The target is an HTH luxR-type domain-containing protein from Bacteroidota.

Target sequence: MKENLKNLENLHEVWSVAKPKKFSAYNKIKFDELTNSIMNSGPFYYYIIDFFDMSISNVSDSIYDIHDIEGRKATFDDVLKAMHPEDVDFVVKAEAFLTKFFSNNIHREKLLTYKISYCFRSKLRNGNYGLFNHQALMLTMDEDGGYGKSLNIHTHIDHLSNHNTYKISLIGLNGEPSFMNISLEDNGKNTIEFSKREIDIIRLISNGKSNEQIGQELVISPLTVKKHRSNILEKAECSNTAQLIKNCIQQGIL

Starting binder sequence: SEYAPLVDLLGSLAEEGEVPYQRVHLVSQSIAQNVDGHMVALKQNGKDGPDFKAKYKQLEEDRKLVMDFVKKMKPLAEAEKAADDAAAAH

Modelled complex:
Amino acid sequence: MKENLKNLENLHEVWSVAKPKKFSAYNKIKFDELTNSIMNSGPFYYYIIDFFDMSISNVSDSIYDIHDIEGRKATFDDVLKAMHPEDVDFVVKAEAFLTKFFSNNIHREKLLTYKISYCFRSKLRNGNYGLFNHQALMLTMDEDGGYGKSLNIHTHIDHLSNHNTYKISLIGLNGEPSFMNISLEDNGKNTIEFSKREIDIIRLISNGKSNEQIGQELVISPLTVKKHRSNILEKAECSNTAQLIKNCIQQGIL
Amino acid sequence: SEYAPLVDLLGSLAEEGEVPYQRVHLVSQSIAQNVDGHMVALKQNGKDGPDFKAKYKQLEEDRKLVMDFVKKMKPLAEAEKAADDAAAAH
């Protein structure tokens, strides 16, 4: 990883010296204008990784508005070299942990039932670093039950937080529980587990539903909803609903 | 908006047989949750920002587009599962 990033930086320097002959229409883009546009719209980009050859495809056009990428054919190396050097070690360890977790025979069949989420800083088009949430969803497995193709989504989240907690989340799909605040340093000892019911309640809270409305949708009393909300807030170490929602978006629960 | 090309991509992958409809349906539900999260974030952190009305209207359109896609994929995913279950019984 470290050698790969150094090689990518060297190639960038060589090509940037030889490259642009034209002034773009945005030579005087103000940071505040760019930041407000990105943060207020919830900007993201996506791409598919093919683990057979580590190529990327179907790269969304917004990547070129977010990152400074030469040309119109972004590569996986372009995504990696945008990453903040201080966050590379965490990302490598997070991916190693996740790969080991899903290589376990008990967990291998669950590869398609989890969305993976963690954050890292990446270089914006203006040269500054912003905080991004990375989510990955496996679309296919290979013939031997390993990694096939994954959908990867990077969302700029500076408007929610500029502090990276260096935690991993596994968001359950198809009825599976979700896990938040997985720490590599304590081997997941203090991981927070949310049941499907708790995730459903978090989602309804994020949609602005009242205790009565949530109770109607889930066929439980408003008092039971109030108890669930209190327990969810305590588990998430949040003092109010607004904080809960921000944390859940940052951690990929939402 | 990136949601339209994203659901179009997922639909194409399913129609071409690259990804099962069951998988695309499940993934599309997760994308709907992402739209909801973006709408909440905009209201909480961008309500006083420029173009709030236009941005929120775009997210409402995105939400409808993604939810219509989820609704379209559901019967296809159910039919696929039924066919898979029948094949497994042999």
């Amino acid at each position: 990883m470290k050698e790969n990033l150094k090689n990518l930086e060297n190639l960038h320097e060589v090509w940037s010296v030889a490259k642009p002959k034209k002034f773009s229409a945005y030579n005087k883009i103000k940071f505040d204008e760019l930041t407000n546009s990105i943060m207020n719209s919830g900007p993201f980009y996506y791409y598919i990784i093919d683990f057979f050859d580590m190529s990327i495809s179907n790269v969304s056009d917004s990547i070129y508005d977010i990152h400074d990428i030469e040309g119109r054919k972004a590569t996986f190396d372009d995504v990696l070299k945008a990453m903040h050097p201080e966050d590379v070690d965490f990302v490598v360890k997070a991916e190693a942990f996740l790969t080991k977790f899903f290589s376990n025979n008990i967990h291998r069949e669950k590869l398609l039932t989890y969305k993976i989420s963690y954050c890292f800083r990446s270089k914006l088009r203006n040269g500054n670093y912003g905080l991004f949430n990375h989510q990955a969803l496996m679309l296919t497995m290979d013939e031997d039950g390993g990694y096939g193709k994954s959908l990867n989504i990077h969302t700029h989240i500076d408007h929610l937080s500029n502090h990276n907690t260096y935690k991993i989340s596994l968001i359950g799909l198809n009825g599976e529980p979700s896990f938040m605040n997985i720490s590599l340093e304590d081997n997941g000892k203090n991981t927070i587990e949310f049941s499907k019911r708790e995730i459903d309640i978090i989602r309804l809270i994020s949609n602005g539903k009242s205790n009565e409305q949530i109770g109607q949708e889930l066929v439980i009393s408003p008092l039971t909803v109030k108890k669930h909300r209190s327990n969810i807030l305590e588990k998430a170490e949040c003092s109010n609903t607004a904080q809960l929602i921000k944390n859940c978006i940052q951690q990929g629960i939402l | 908006s990136e949601y339209a090309p994203l659901v179009d991509l997922l639909g194409s992958l399913a129609e071409e047989g690259e990804v099962p409809y069951q998988r695309v349906h499940l993934v599309s539900q997760s994308i709907a949750q992402n739209v909801d999260g973006h709408m909440v974030a905009l209201k909480q952190n961008g309500k006083d920002g420029p173009d709030f009305k236009a941005k929120y209207k775009q997210l409402e359109e995105d939400r409808k587009l993604v939810m219509d896609f989820v609704k379209k994929m559901k019967p296809l995913a159910e039919a696929e599962k039924a066919a898979d279950d029948a094949a497994a019984a042999h």

Every structure and binding outcome here comes from computation, not from experiment.

## Mutant 1: positions 13 and 33

Arginine in place of both Leu13 and Gln33 is predicted to render the binder far less potent than the parent sequence, meaning the best design so far, here the starting one. In the parent, Leu13 grazes target Ile48 and Leu139, and Gln33 rests against target Arg203. The mutant cannot be placed reliably on the target. Positive charge beside a hydrophobic patch or beside Arg203 could be responsible, and neither substitution is kept.

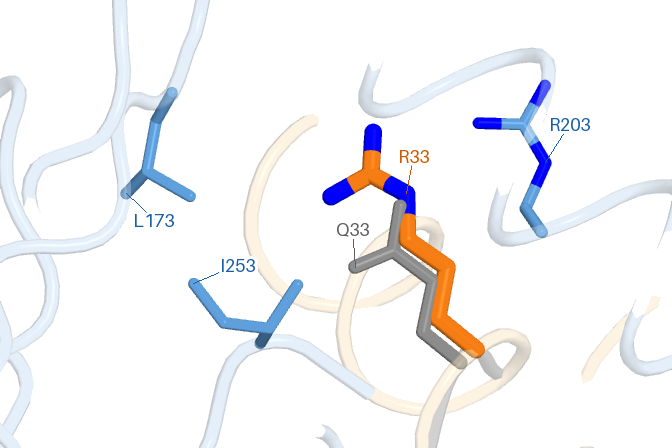
Arginine (orange) in place of binder Gln33 (gray), laid onto the parent's pose, with target Leu173, Arg203 and Ile253 in blue. Each close-up shows one of several predicted models, with close polar atoms joined by dashes; the text goes by what most predictions agree on, which may be fewer bonds.

## Mutant 2: positions 9 and 18

Valine in place of Leu9, with methionine in place of Glu18, likely makes a looser binder in the model, and the parent stands. Leu9 reaches target Ile48 and Asn58, whereas the shorter valine keeps only Asn58. Met18 trades a salt bridge with target Lys149 for contact with target Tyr26. Either loss may matter, and a new contact between binder Ala41 and target Ile249 does not compensate.

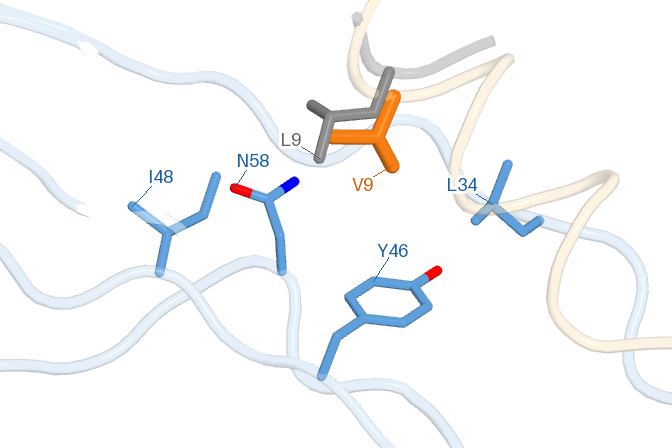
Valine in place of binder Leu9, with target Leu34, Tyr46, Ile48 and Asn58.

## Mutant 3: positions 34 and 36

With tyrosine in place of Asn34 and valine in place of Asp36, the binder is predicted to underperform the parent sequence, so both are dropped. Asn34 hydrogen-bonds to target Gln135; the tyrosine lies against target Gln135, Ile153 and Thr155 and hydrogen-bonds to the last. Position 36 only brushes target Asn207 either way. Binder Glu2, Glu18 and Arg23 each lose an interaction, suggesting that the large ring may fit at a cost elsewhere.

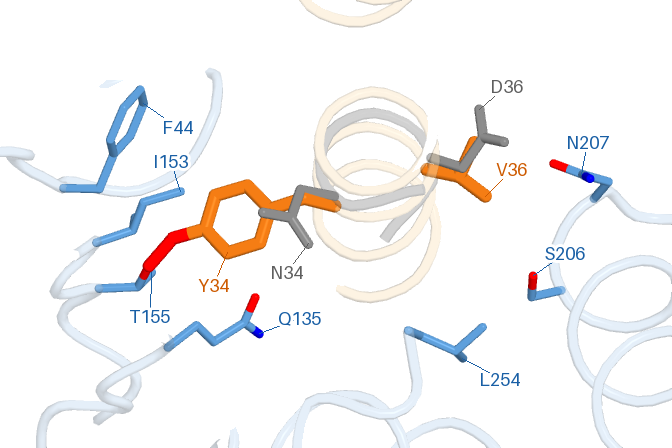
Tyrosine and valine in place of binder Asn34 and Asp36, with target Gln135, Ile153, Thr155 and Asn207.

## Mutant 4: positions 2, 3 and 42

Proline in place of Glu2, aspartate in place of Tyr3 and isoleucine in place of Leu42 are, in short, predicted to be far worse, and none is kept. No dependable complex emerges. In the parent, Glu2 and Tyr3 cover target Phe44 and Glu2 hydrogen-bonds to target Ser62, while Leu42 has no lasting contact. Proline cannot make glutamate's bonds, and aspartate is probably a poor partner for an aromatic surface.

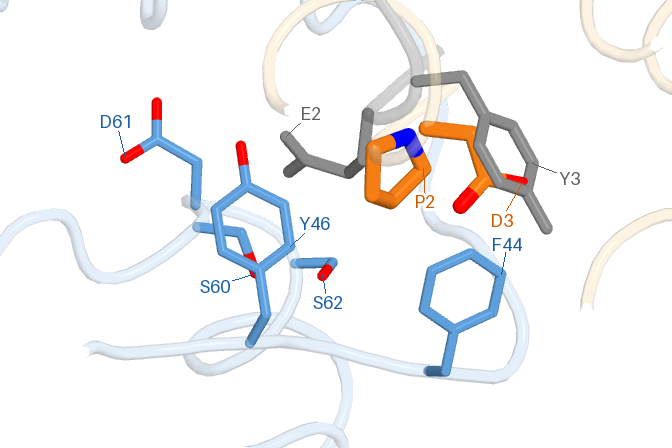
Proline and aspartate in place of binder Glu2 and Tyr3, with target Phe44, Tyr46 and Ser62.

## Mutant 5: positions 2 and 7

The change is glutamine in place of Glu2 and leucine in place of Val7; the predicted hold on the target is looser, and the parent stays. Gln2 still meets target Phe44 but loses the hydrogen bonds to target Ser62, which a carboxylate may accept more readily. Position 7 stays off the interface. Binder Glu18 and Val19 also lose their links to target Lys149 and Leu139.

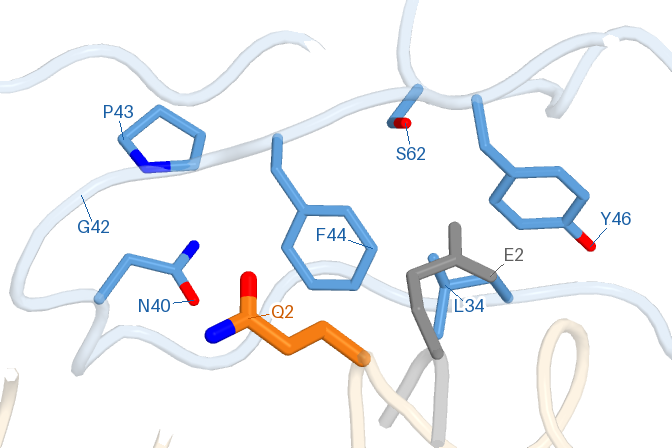
Glutamine in place of binder Glu2, with target Phe44, Tyr46 and Ser62.

## Mutant 6: positions 34 and 72

Histidine in place of Asn34, with tyrosine in place of Lys72, is predicted to render the binder more potent than the parent sequence. His34 exchanges the bond to target Gln135 for one to Thr155 and sits against target Phe44. Binder Leu9 gains target Tyr46, while Glu18 loses its salt bridge, which thus seems dispensable.

Position 72 makes no steady contact, so histidine is the likelier contributor, though it is not tested alone. Tyrosine also bonds to Thr155, so any advantage may lie in the smaller ring. Both substitutions carry forward.

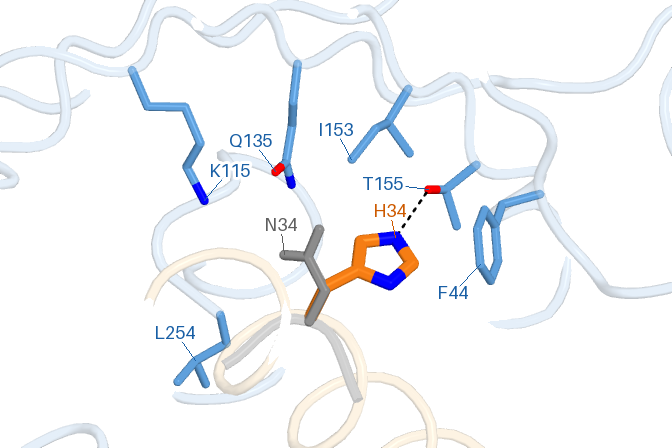
Histidine in place of binder Asn34, with target Phe44, Gln135, Ile153 and Thr155.

## Mutant 7: positions 16 and 30

Tyrosine in place of Glu16, with asparagine in place of Ser30, is expected to make a much looser binder, and neither is retained. Ser30 hydrogen-bonds to target Lys115, whereas asparagine only skims target Lys115, Leu137 and Leu173. Position 16 has no stable contact in either form, so the likelier explanation is that the site near Lys115 suits a short hydroxyl side chain.

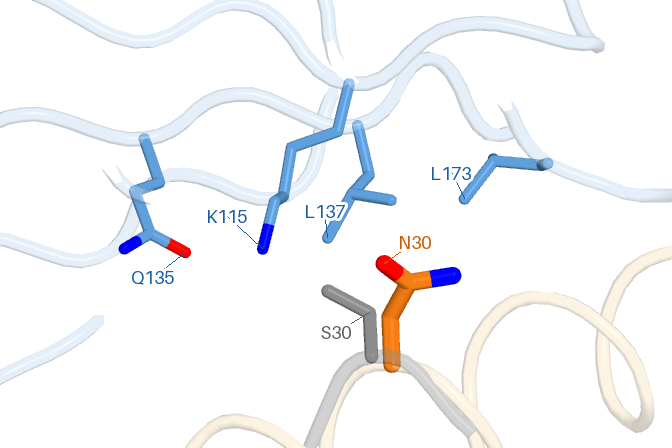
Asparagine in place of binder Ser30, with target Lys115, Leu137 and Leu173.

## Mutant 8: positions 3 and 15

With phenylalanine in place of Tyr3 and tyrosine in place of Glu15, the modelled binder falls far behind the parent sequence, which stands. Either ring at position 3 lies on target Phe44, and position 15 remains out of steady contact. Binder His34 loses Phe44 while Leu9 gains target Ile48, but these small differences do not explain so large a drop.

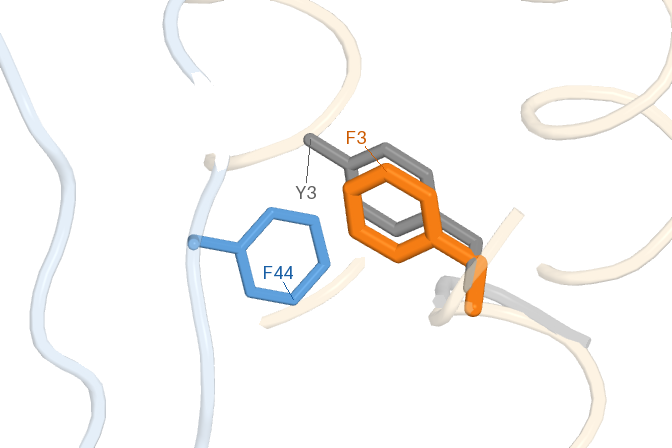
Phenylalanine in place of binder Tyr3, with target Phe44.

## Mutant 9: positions 2 and 19

For serine in place of Glu2 and isoleucine in place of Val19, the computed verdict is much worse, and both are discarded. Ser2 keeps target Phe44 but bonds to the backbone of target Asn40 instead of Ser62. Ile19 touches target Leu139 as valine does. Losing Ser62 may contribute, as may the lost contact between binder Leu9 and target Tyr46.

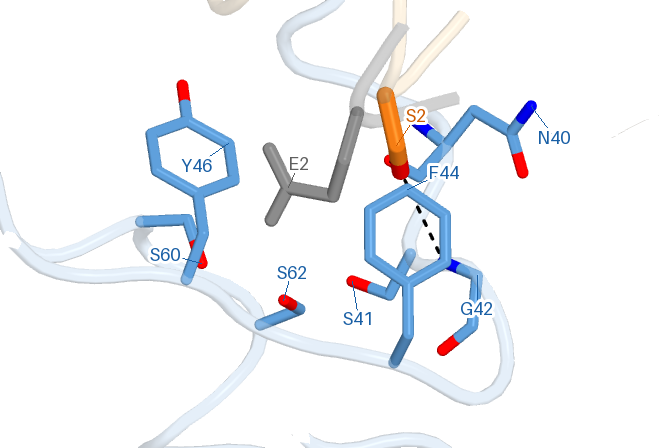
Serine in place of binder Glu2, with target Asn40, Phe44 and Ser62.

## Mutant 10: positions 6, 23 and 38

This mutant has isoleucine in place of Leu6, methionine in place of Arg23 and phenylalanine in place of His38. Its predicted hold is far looser, with no trustworthy pose, and the parent is unchanged. In the parent, Leu6 nestles against target Tyr46 and Leu151, Arg23 hydrogen-bonds to the backbone of target Leu112 and Met138, and His38 touches target Pro43. Methionine cannot donate such bonds and isoleucine branches differently from leucine, but the effects cannot be separated.

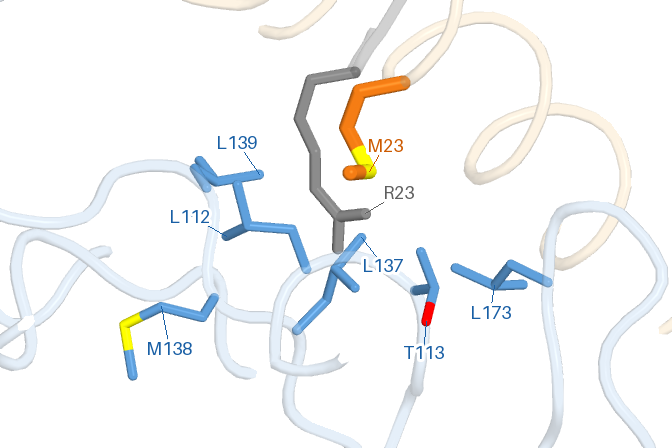
Methionine in place of binder Arg23, with target Leu112, Met138 and Leu139.

## Mutant 11: positions 1, 9 and 44

Threonine in place of Ser1, tyrosine in place of Leu9 and tryptophan in place of Gln44 are predicted to leave the binder far less potent, and none carries forward. Position 1 stays marginal. Tyr9 swaps target Tyr46 for Ile48, and Trp44 engages target Ala242, Ile245 and the backbone of Ser206. However, the binder moves, and its Glu2 loses part of its contact with target Ser62. The two bulky rings may push it out of register.

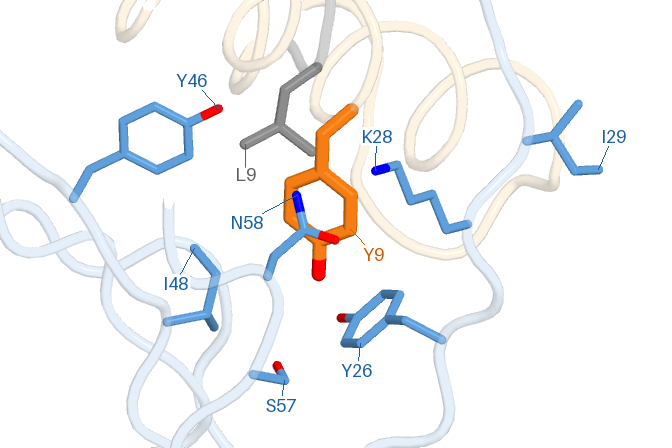
Tyrosine in place of binder Leu9, with target Tyr46, Ile48 and Asn58.

## Mutant 12: positions 2 and 23

Glycine in place of Glu2, with glutamine in place of Arg23, likely makes a tighter binder in the model. Gln23 preserves arginine's hydrogen bonds to the backbone of target Leu112 and Met138, and its packing against Leu112 and Leu139, so this site appears to need a donor rather than a charge.

Gly2 gives up target Ser62, the pose changes, and binder Gln33 loses a bond to target Arg203. The contacts therefore do not explain the gain. Both substitutions enter the parent sequence.

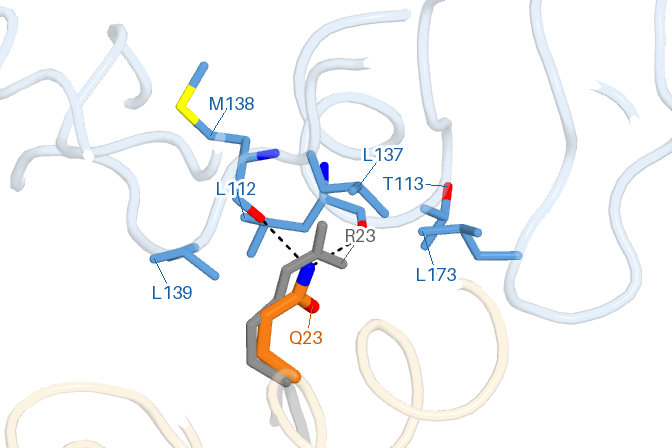
Glutamine in place of binder Arg23, with target Leu112, Met138 and Leu139.

## Mutant 13: positions 6, 26 and 29

With isoleucine in place of Leu6, arginine in place of Leu26 and phenylalanine in place of Gln29, the binder is predicted to underperform badly, and all three are dropped. In the altered pose, Ile6 still touches target Tyr46 but loses its backbone hydrogen bond there and its contact with target Leu151. Arg26 keeps target Leu173 and Asn174, and Phe29 scarcely reaches target Arg203. The visible losses point to position 6, without proving it responsible.

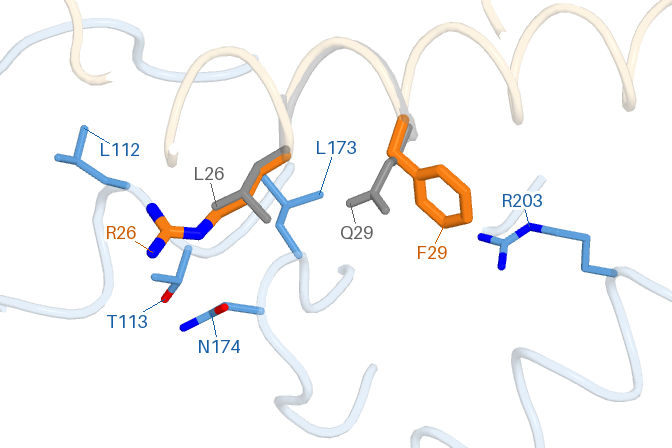
Arginine and phenylalanine in place of binder Leu26 and Gln29, with target Leu173, Asn174 and Arg203.

## Mutant 14: positions 6 and 18

The prediction for phenylalanine in place of Leu6 and alanine in place of Glu18 comes down to far worse, so the parent remains. Phe6 adds target Phe44 and Ile153 to leucine's contacts, but the binder shifts and its backbone bond to target Tyr46 disappears. Ala18 meets target Tyr26, where glutamate only grazes Thr140. The ring may be too large to let the first helix seat properly.

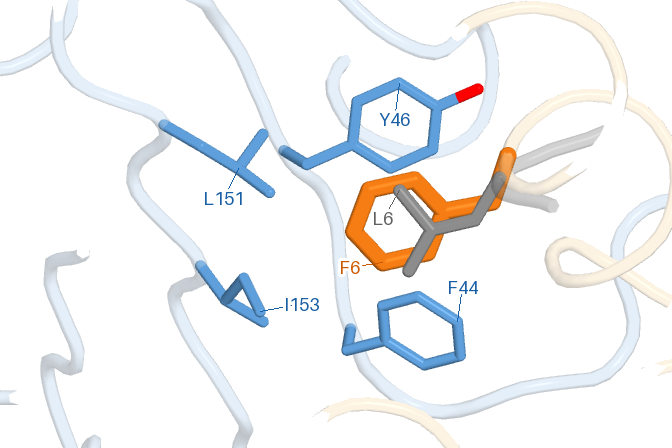
Phenylalanine in place of binder Leu6, with target Phe44, Tyr46, Leu151 and Ile153.

## Mutant 15: positions 2 and 23

The change is isoleucine in place of Gly2 and methionine in place of Gln23; the computed hold is much looser, and neither is kept. The binder repositions, with Ile2 against target Phe44, Tyr46 and Ser60. Met23 retains target Leu112 and Leu139 but loses the backbone hydrogen bonds, suggesting that packing alone is not enough there.

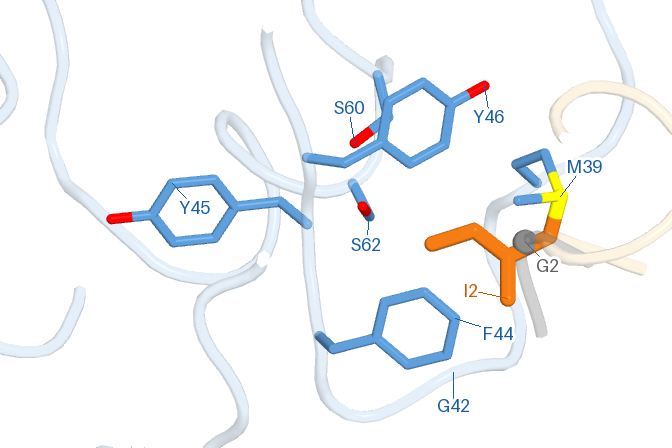
Isoleucine in place of binder Gly2, with target Phe44, Tyr46 and Ser60.

## Mutant 16: positions 2, 44 and 55

Glutamate in place of Gly2, methionine in place of Gln44 and glutamine in place of Lys55 are predicted to render the binder more potent than the parent sequence. The pose adjusts, and Glu2 regains target Phe44 and the bonds to Ser62. Where Gln44 hardly reaches target Ala242, Met44 lies along Ala242, Ile245 and Lys246; a flexible nonpolar chain may suit this helical surface better than rigid tryptophan. Gln55 only brushes target Asn40. All three carry forward, with their individual shares unresolved.

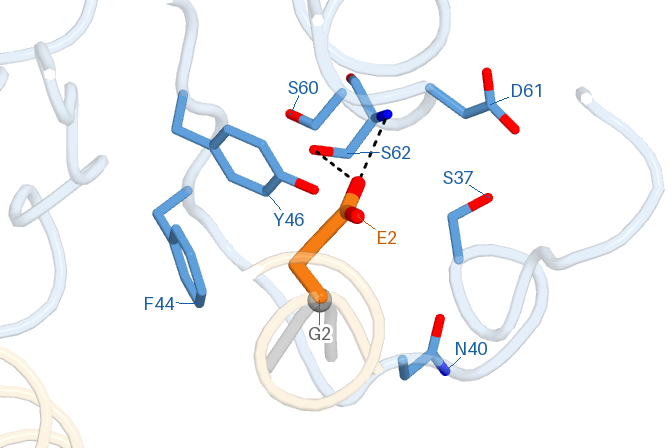
Glutamate in place of binder Gly2, with target Phe44, Tyr46 and Ser62.

## Mutant 17: positions 26 and 36

Glutamine in place of Leu26, with threonine in place of Asp36, is expected to make a looser binder, and the parent stands. Gln26 keeps target Leu173 and Asn174 and adds a bond to the backbone of target Leu112. Thr36, however, forfeits the salt bridge that Asp36 now makes with target Arg203, and the binder moves. That loss may outweigh the new contacts.

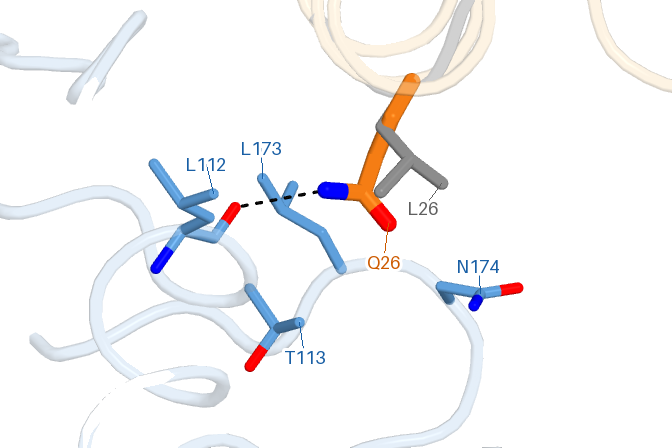
Glutamine in place of binder Leu26, with the parent laid onto the new pose, near target Leu112, Leu173 and Asn174.

## What the predictions favor

The best design is mutant 16, which has a confidently modelled interface and is predicted to bind far better than the start. It carries glutamine in place of Arg23, histidine in place of Asn34, methionine in place of Gln44, glutamine in place of Lys55 and tyrosine in place of Lys72.

Final binder sequence: SEYAPLVDLLGSLAEEGEVPYQQVHLVSQSIAQHVDGHMVALKMNGKDGPDFKAQYKQLEEDRKLVMDFVKYMKPLAEAEKAADDAAAAH

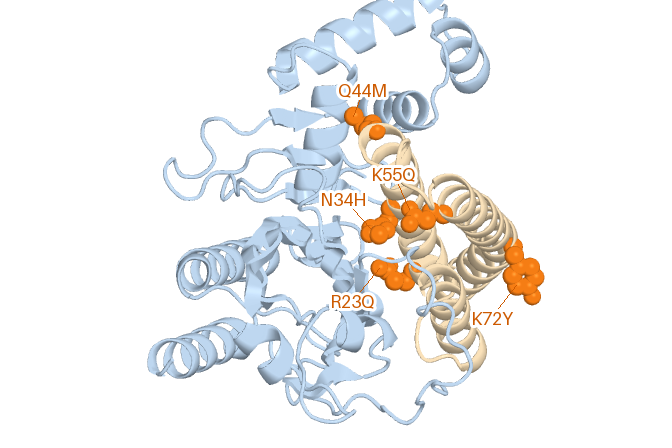
The final complex, with the target pale blue, the binder pale orange and side chains that differ from the start as orange spheres.

On the binder's first helix, the predictions favor Tyr3 against target Phe44, and leucines at 6 and 9 over target Tyr46, Ile48 and Leu151. Glutamate at 2 supplies bonds to target Ser62, although glycine also appears in an improved mutant.

On the second helix, they favor a donor such as glutamine at 23 for the target backbone, serine at 30 for target Lys115, and histidine at 34 for target Phe44 and Thr155. Aspartate at 36 pairs with target Arg203, and methionine at 44 covers the surface around target Ile245.

They disfavor mutants with large rings at 6, 9 or 44, β-branched residues at 6 or 9, methionine at 23, or added arginines at 13, 26 and 33. Because every mutant combines substitutions, these preferences are inferences. Extra contacts alone are a poor guide, especially when they come at the expense of hydrogen bonds involving the backbone.